Scientist: The site has a phenylalanine on a strand, beside a loop carrying two acidic side chains. It belongs to a DUF2513 domain-containing protein from Fibrobacter, and the binder is an 88-residue helical miniprotein.

The target sequence is MERDMDLVREILLDIESVPAGCDWEHKDYGRNEDTVYEHIQIMKQAGLVSGGIHEGSGGRFPVSVKITWNGYEFLDASRDSKVWNSVKQKAMDSGVSLTFDVLLNALKMAAQTLDKLF

The starting binder is SKERTKQQIRDLIQLLQELKRLLRQAQAGVGGAAEAFRQQKERLMAAVRAADLEPDFAAFIVEQVRGMDTELGYNYIFHQLNKYKRSL

Computed backbone of the complex, before any changes:
Amino acid sequence: MERDMDLVREILLDIESVPAGCDWEHKDYGRNEDTVYEHIQIMKQAGLVSGGIHEGSGGRFPVSVKITWNGYEFLDASRDSKVWNSVKQKAMDSGVSLTFDVLLNALKMAAQTLDKLF
Amino acid sequence: SKERTKQQIRDLIQLLQELKRLLRQAQAGVGGAAEAFRQQKERLMAAVRAADLEPDFAAFIVEQVRGMDTELGYNYIFHQLNKYKRSL
Repeated sequence: MERDMDLVREILLDIESVPAGCDWEHKDYGRNEDTVYEHIQIMKQAGLVSGGIHEGSGGRFPVSVKITWNGYEFLDASRDSKVWNSVKQKAMDSGVSLTFDVLLNALKMAAQTLDKLF
Repeated sequence: SKERTKQQIRDLIQLLQELKRLLRQAQAGVGGAAEAFRQQKERLMAAVRAADLEPDFAAFIVEQVRGMDTELGYNYIFHQLNKYKRSL
């Protein structure tokens, strides 16, 4: 399964929208359930979310999935869709693998450039 | 209607989230929380029976609520209610 960084961003935006004291529940995001759950596990490995996917005799389901501080940094850096799409396109054009670290660093650099213009 | 049933499920989820809060308080030894937890279970089970859900699903959820004594049990019921809502 290839990493879908747009899906990662969509999931983070959705978890952010969950009111305090409420729990996130899976939506399809236009993908199958297995793909979403595997991305939650990858996002946990990357430190973007806490909690995870419980696997047991009753099947798989999310448990206490919440955004970490690092997840908020990634989400904030990726929030502007024009910046997000531009950074992804530059990474694809250069042949650089679209990893979390590469995208986060590129997004932070883009944000710093905008700061200097203001 | 499907939209009415979805709203009933949202209301059930609110009752379920209160049940989780009371479970945490009972586990922390807050006075009266164990009795409030038991009473909230009865309230949630009654609300499930009154909702416009498929009868076998309603009976399943009632039994899951009756046996709930951990946060993992909460997470399972939460998952099942949301899965049912998505299928409408």

How do they meet?

Colleague: All structures and outcomes here come from computation, not experiment. The binder's fourth helix lays Leu72, Asn75, Tyr76 and His79 against that target residue, Phe61. Binder Tyr74, Phe78, Asn82 and Arg86 follow the target loop from Asp23 to His26, and Lys20, on the first helix, forms a salt bridge with target Asp23. This design is our reference until a variant beats it.

Scientist: What happens to binding in the binder variant Gln17Trp/Asn75Lys/Tyr76Val?

Colleague: It likely goes down. Gln17 only grazes the target loop, while Asn75 and Tyr76 both touch target Phe61. The variant cannot be placed reliably, so there are no new contacts to read, and no single mutation can be blamed.

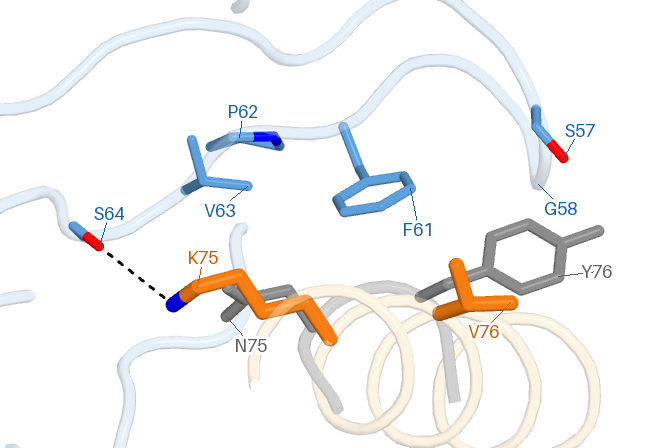
Asn75Lys and Tyr76Val near target Phe61 and Val63, with old side chains gray, new ones orange and target residues blue. In every panel, a dashed line is a polar contact in that particular model; the text goes by what most predictions agree on, which may be fewer bonds.

Scientist: Is Phe78Leu likely to make the binder stickier?

Colleague: No, likely less sticky. The Phe78 ring rests on target Asp23, Trp24 and Glu25, and with leucine the binding mode becomes uncertain. A smaller, branched side chain may cover that loop poorly.

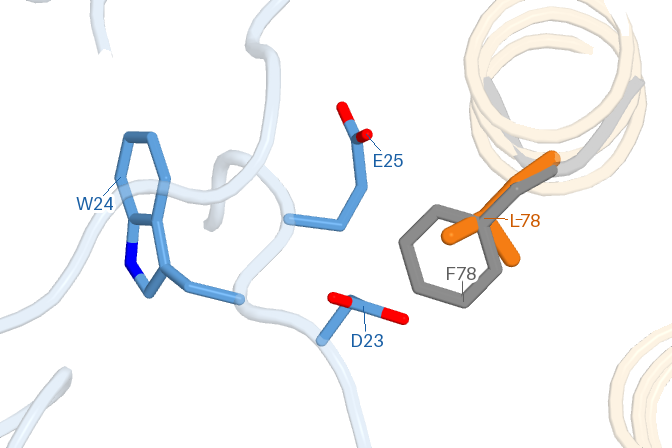
Phe78Leu beside target Asp23, Trp24 and Glu25.

Scientist: Would Asn75Trp leave the binder binding any differently?

Colleague: Yes, far more strongly in the prediction. Asparagine touches target Phe61 and Val63; tryptophan keeps both and reaches Asp23 and Ser64 too. Its broad ring system probably fills the space between strand and loop, burying more surface. This variant becomes the reference.

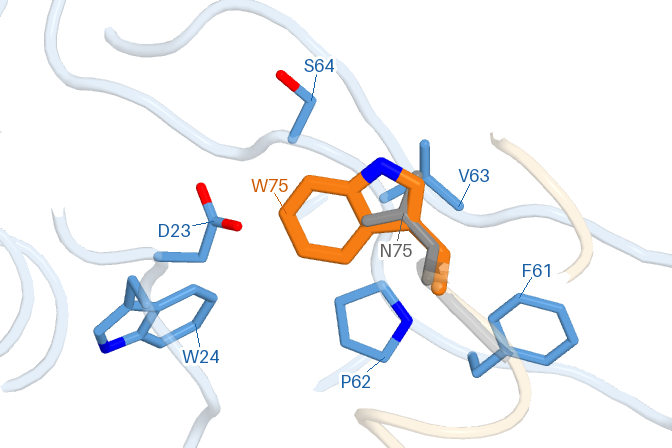
Asn75Trp among target Asp23, Phe61, Val63 and Ser64.

Scientist: Is Arg86Phe expected to increase affinity?

Colleague: No real change is expected. In the reference, Arg86 forms a salt bridge with target Glu25 and a hydrogen bond to the His26 backbone. Phenylalanine instead lies against target Glu25 and Lys27, while binder His79 gains a hydrogen bond to Glu25. The trade seems even, and Arg86 stays.

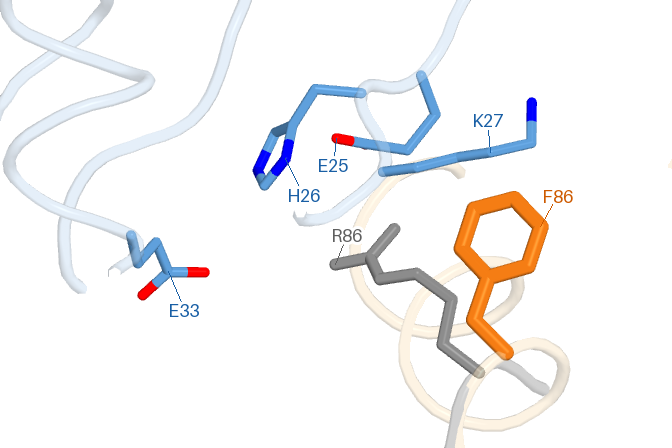
Arg86Phe near target Glu25, His26 and Lys27.

Scientist: Does Gln17His sacrifice binding strength?

Colleague: No, predicted strength is preserved. Glutamine brushes target Gly21, Cys22 and Asp23, whereas histidine hydrogen-bonds to the Gly21 backbone. A bond at the rim, competing with water, may be worth little. The reference keeps Gln17.

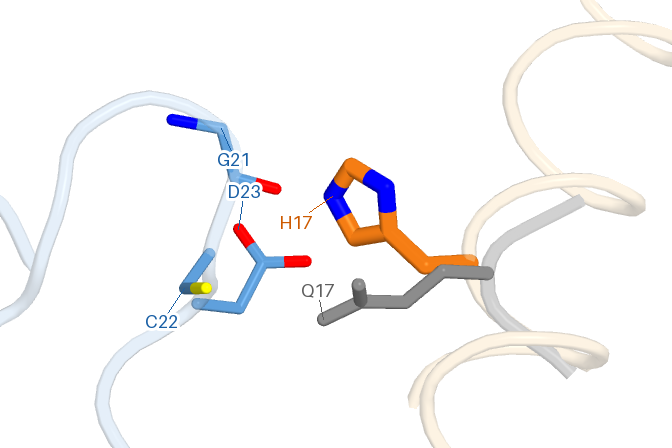
Gln17His beside target Gly21, Cys22 and Asp23.

Scientist: With Trp75 present, would Phe78Leu help or hurt?

Colleague: It is predicted to hurt. Where phenylalanine spans target Asp23 through Glu25, leucine only skims Asp23. That supports the idea that leucine covers too little of the loop.

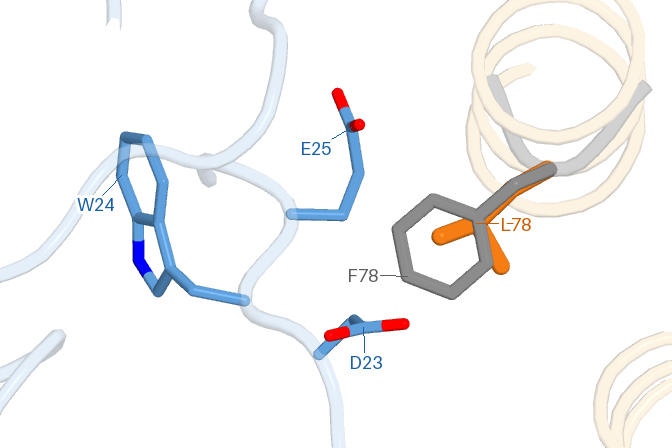
Phe78Leu in the Trp75 binder, with target Asp23, Trp24 and Glu25.

Scientist: What happens to binding with Trp75Tyr?

Colleague: It likely stays put. Tyrosine touches the same target residues, Asp23, Phe61, Val63 and Ser64, and adds a hydrogen bond to Asp23. Either large aromatic appears able to span this space, so Trp75 remains.

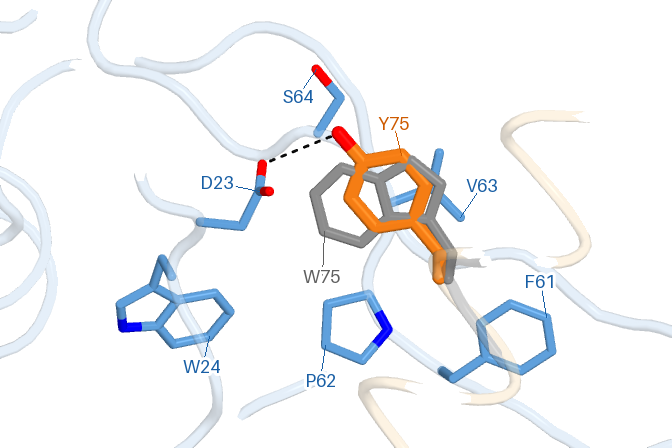
Trp75Tyr among target Asp23, Phe61, Val63 and Ser64.

Scientist: Is Tyr76Leu/His79Tyr/Arg86Asp likely to be stickier?

Colleague: No, likely far less sticky, with no dependable model of the complex. Tyr76 and His79 both contact target Phe61 in the reference, and aspartate puts a negative charge where Arg86 pairs with target Glu25. Repulsion and a disturbed fit are both plausible, but cannot be separated.

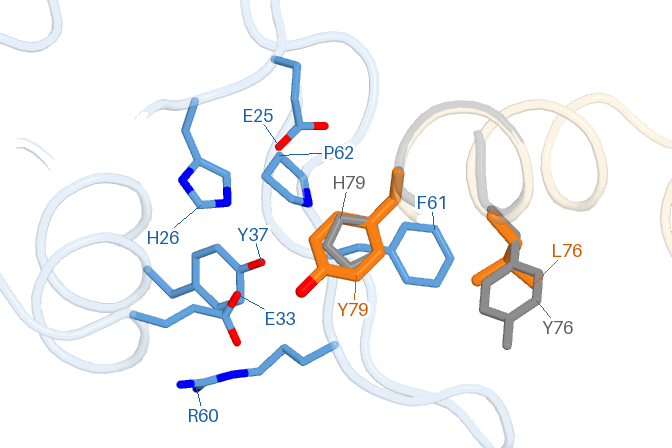
His79Tyr and Tyr76Leu overlaid on the reference pose, near target Glu25, Tyr37 and Phe61.

Scientist: Would Phe78His/Lys83Gln/Arg86Phe bind any differently?

Colleague: Yes, it is predicted to bind more strongly, and it becomes the reference. Lys83 has no lasting target contact, but Gln83 hydrogen-bonds to target Glu25 and the His26 backbone, the partners Arg86 gives up. Phe86 lies against target Glu25 and Lys27, and binder His79 again bonds to Glu25. His78 keeps only the contact with target Asp23.

Scientist: Which mutation earns the credit?

Colleague: None can claim it alone. Arg86Phe by itself changes little, so the gain presumably needs at least one of the others. Perhaps Gln83 takes over the polar work while Phe86 adds packing.

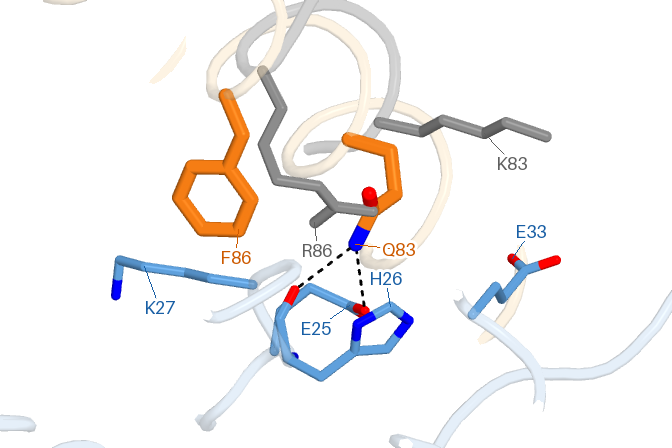
Arg86Phe and Lys83Gln near target Glu25, His26 and Lys27.

Scientist: Is Phe86Ile expected to increase affinity?

Colleague: No; a decrease is expected. Isoleucine keeps target Lys27 but exchanges Glu25 for His26, while binder His78 picks up contact with Glu25. The contacts alone hardly explain the loss, though a branched side chain may lie less snugly here than a flat one.

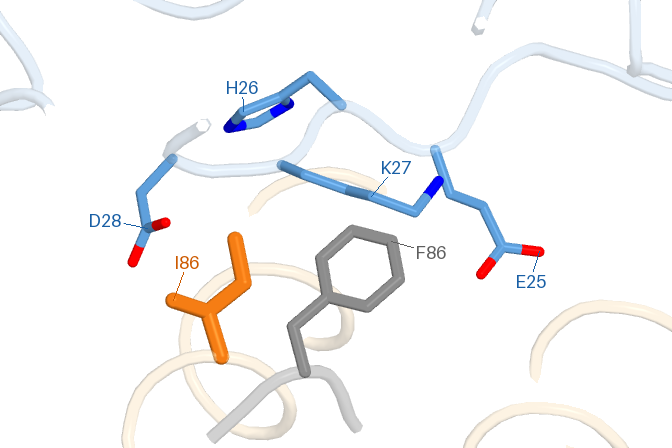
Phe86Ile beside target Glu25, His26 and Lys27.

Scientist: Does Gln17Thr/Tyr76Leu/Asn82Arg sacrifice binding strength?

Colleague: Yes, a great deal in the prediction, and the binder's placement becomes unclear. The variant removes the Tyr76 ring from target Phe61 and replaces compact Asn82, which touches target Glu25, with a long side chain. Arginine could pair with that acid in principle, but its own effect is hidden among the three mutations.

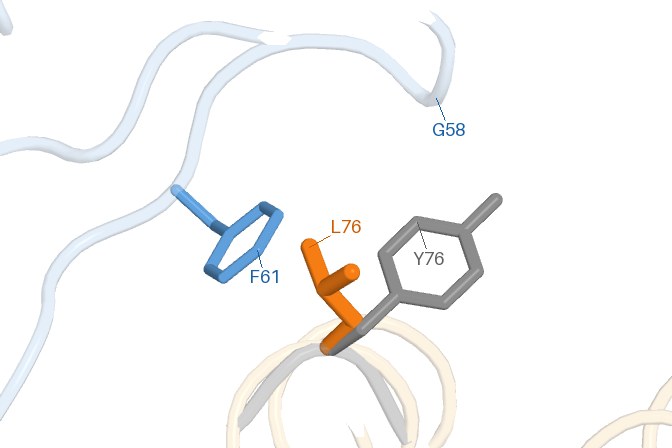
Tyr76Leu overlaid on the reference pose, beside target Gly58 and Phe61.

Scientist: Would Tyr76Phe/His79Tyr/Gln83Met help or hurt?

Colleague: It is predicted to hurt badly, leaving no trustworthy binding mode. Position 76 stays aromatic, but methionine cannot reproduce the Gln83 hydrogen bonds to the target loop. Tyrosine may also be too long where His79 sits between target Glu25 and Phe61. Any of the three could contribute.

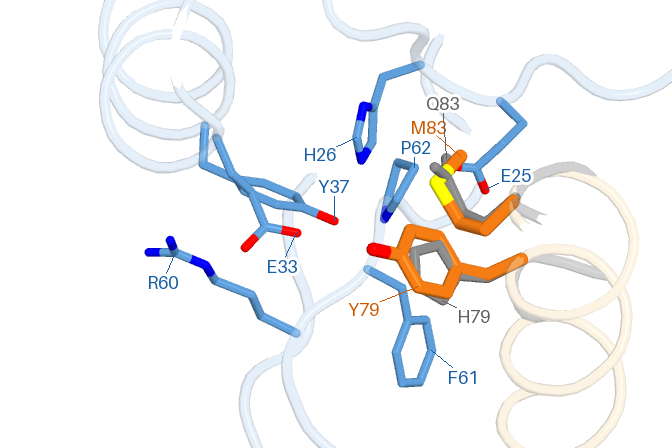
His79Tyr and Gln83Met overlaid on the reference pose, near target Glu25, His26 and Phe61.

Scientist: What happens to binding with Phe86Tyr?

Colleague: It likely holds steady. Tyrosine keeps the contact with target Lys27 and loses Glu25, which binder His78 now touches. The flat ring seems sufficient, with no evident benefit from the hydroxyl. Phe86 stays.

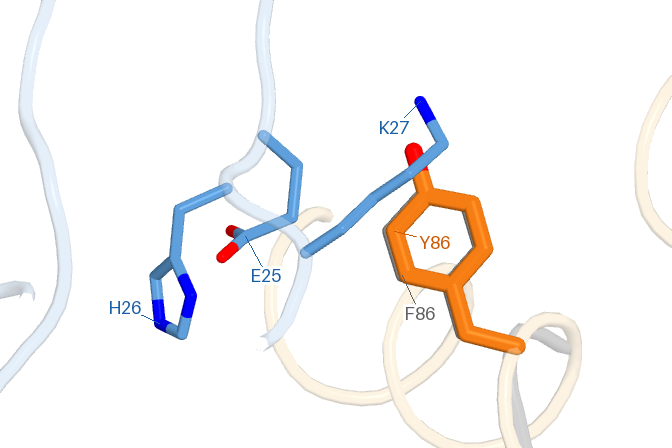
Phe86Tyr beside target Glu25, His26 and Lys27.

Scientist: Is Tyr74Phe likely to make the binder stickier?

Colleague: No, likely less so. The ring still rests on target Asp23, but the hydrogen bond to it disappears with the hydroxyl. Binder Gln17 forms one instead, apparently without making up the loss. This hydroxyl seems to matter because it has a carboxylate partner.

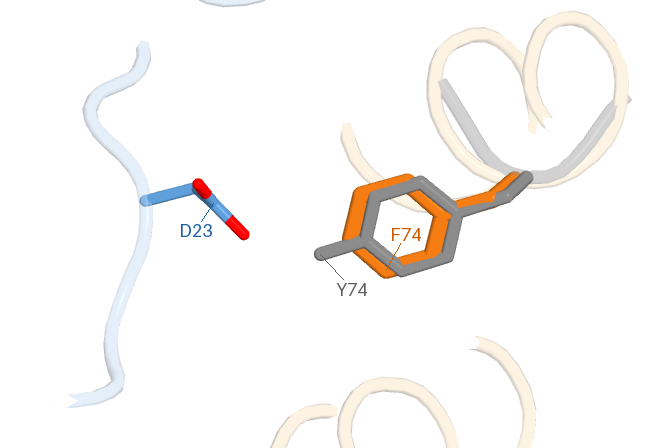
Tyr74Phe beside target Asp23.

Scientist: Would Leu72Ile/Tyr76Ser/Phe86Met bind any differently from the reference?

Colleague: Yes, far more weakly by prediction, and no convincing arrangement emerges. In the reference, Leu72 touches target His54 and Phe61, Tyr76 touches Phe61, and Phe86 rests on the target loop. Losing two rings and moving the leucine's branch point may loosen both ends of the helix, though each mutation's share is unknown.

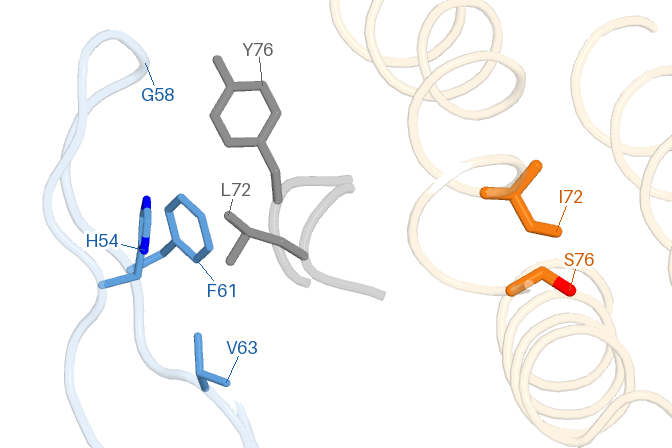
Leu72Ile and Tyr76Ser overlaid on the reference pose, near target His54, Gly58 and Phe61.

Scientist: Is Phe86Ala expected to raise affinity?

Colleague: No, it is expected to lower it. Alanine keeps no steady hold on target Glu25 or Lys27, and binder Gln83 loses its bond to the target His26 backbone. The larger side chain may therefore steady its neighbor as well as cover the loop.

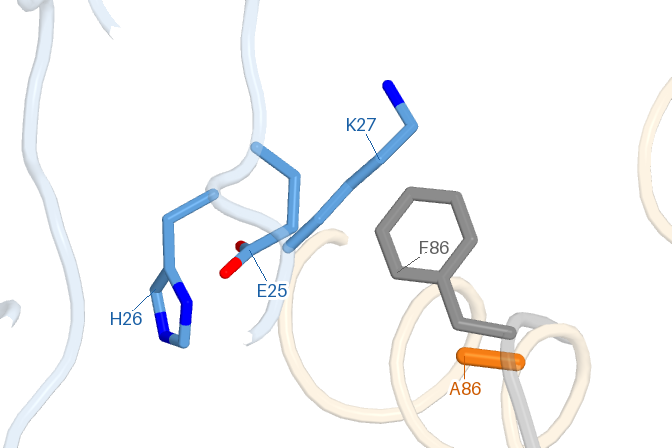
Phe86Ala near target Glu25, His26 and Lys27.

Scientist: Does Lys20Glu/Asn82Asp/Phe86Tyr give up binding strength?

Colleague: Yes, predicted strength falls sharply, and the complex cannot be modelled with confidence. Phe86Tyr alone is tolerated, so suspicion falls on the new acids. Glu20 replaces the salt bridge partner of target Asp23, and Asp82 replaces a neutral neighbor of target Glu25. Either or both could repel the loop.

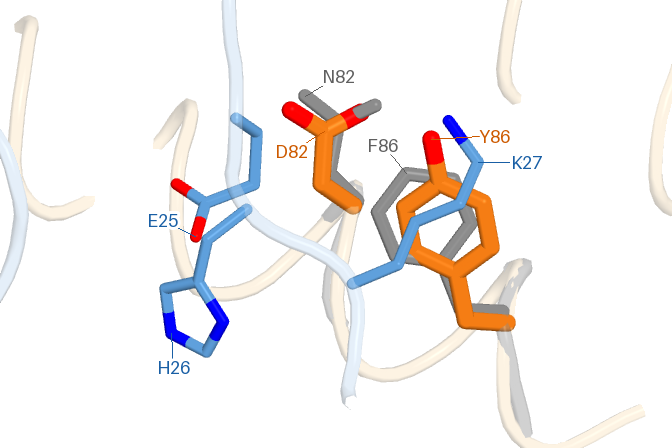
Phe86Tyr and Asn82Asp overlaid on the reference pose, near target Glu25, His26 and Lys27.

Scientist: Would Leu72Phe help or hurt the interaction?

Colleague: It is predicted to hurt greatly. Leucine fits against target His54 and Phe61, whereas with phenylalanine the binder finds no well-defined position. The bigger, rigid ring probably crowds this spot, though there are no new contacts to confirm that.

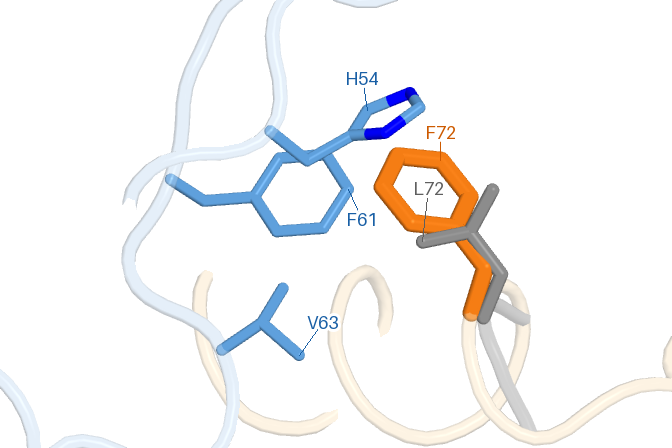
Leu72Phe overlaid on the reference pose, near target His54, Phe61 and Val63.

Scientist: Which design comes out best overall?

Colleague: The one carrying Asn75Trp/Phe78His/Lys83Gln/Arg86Phe. It is predicted to bind far better than the starting design, with a confidently modelled interface.

Its sequence is SKERTKQQIRDLIQLLQELKRLLRQAQAGVGGAAEAFRQQKERLMAAVRAADLEPDFAAFIVEQVRGMDTELGYWYIHHQLNQYKFSL

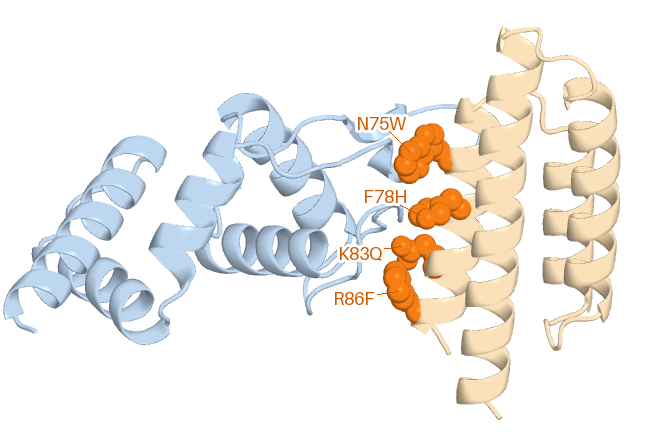
The final complex, with the target pale blue, the binder pale orange and the side chains that differ from the start as orange spheres.

Scientist: So what does this target want from a binder?

Colleague: Around target Phe61, the predictions favor a large aromatic at binder position 75, tryptophan or tyrosine, reaching across to Asp23, and leucine rather than phenylalanine at 72. Tyr76 and His79 look worth keeping, although they are only ever changed alongside other residues.

Along the acidic loop, they favor positive or hydrogen-bonding partners: Lys20 and the Tyr74 hydroxyl for target Asp23, and His79 and Gln83 for target Glu25. A ring suits binder position 78, and phenylalanine or tyrosine suits 86, where arginine does about as well in an earlier design. They disfavor leucine at 78, isoleucine or alanine at 86 and, judging only from combined mutations, new negative charges facing target Asp23 and Glu25.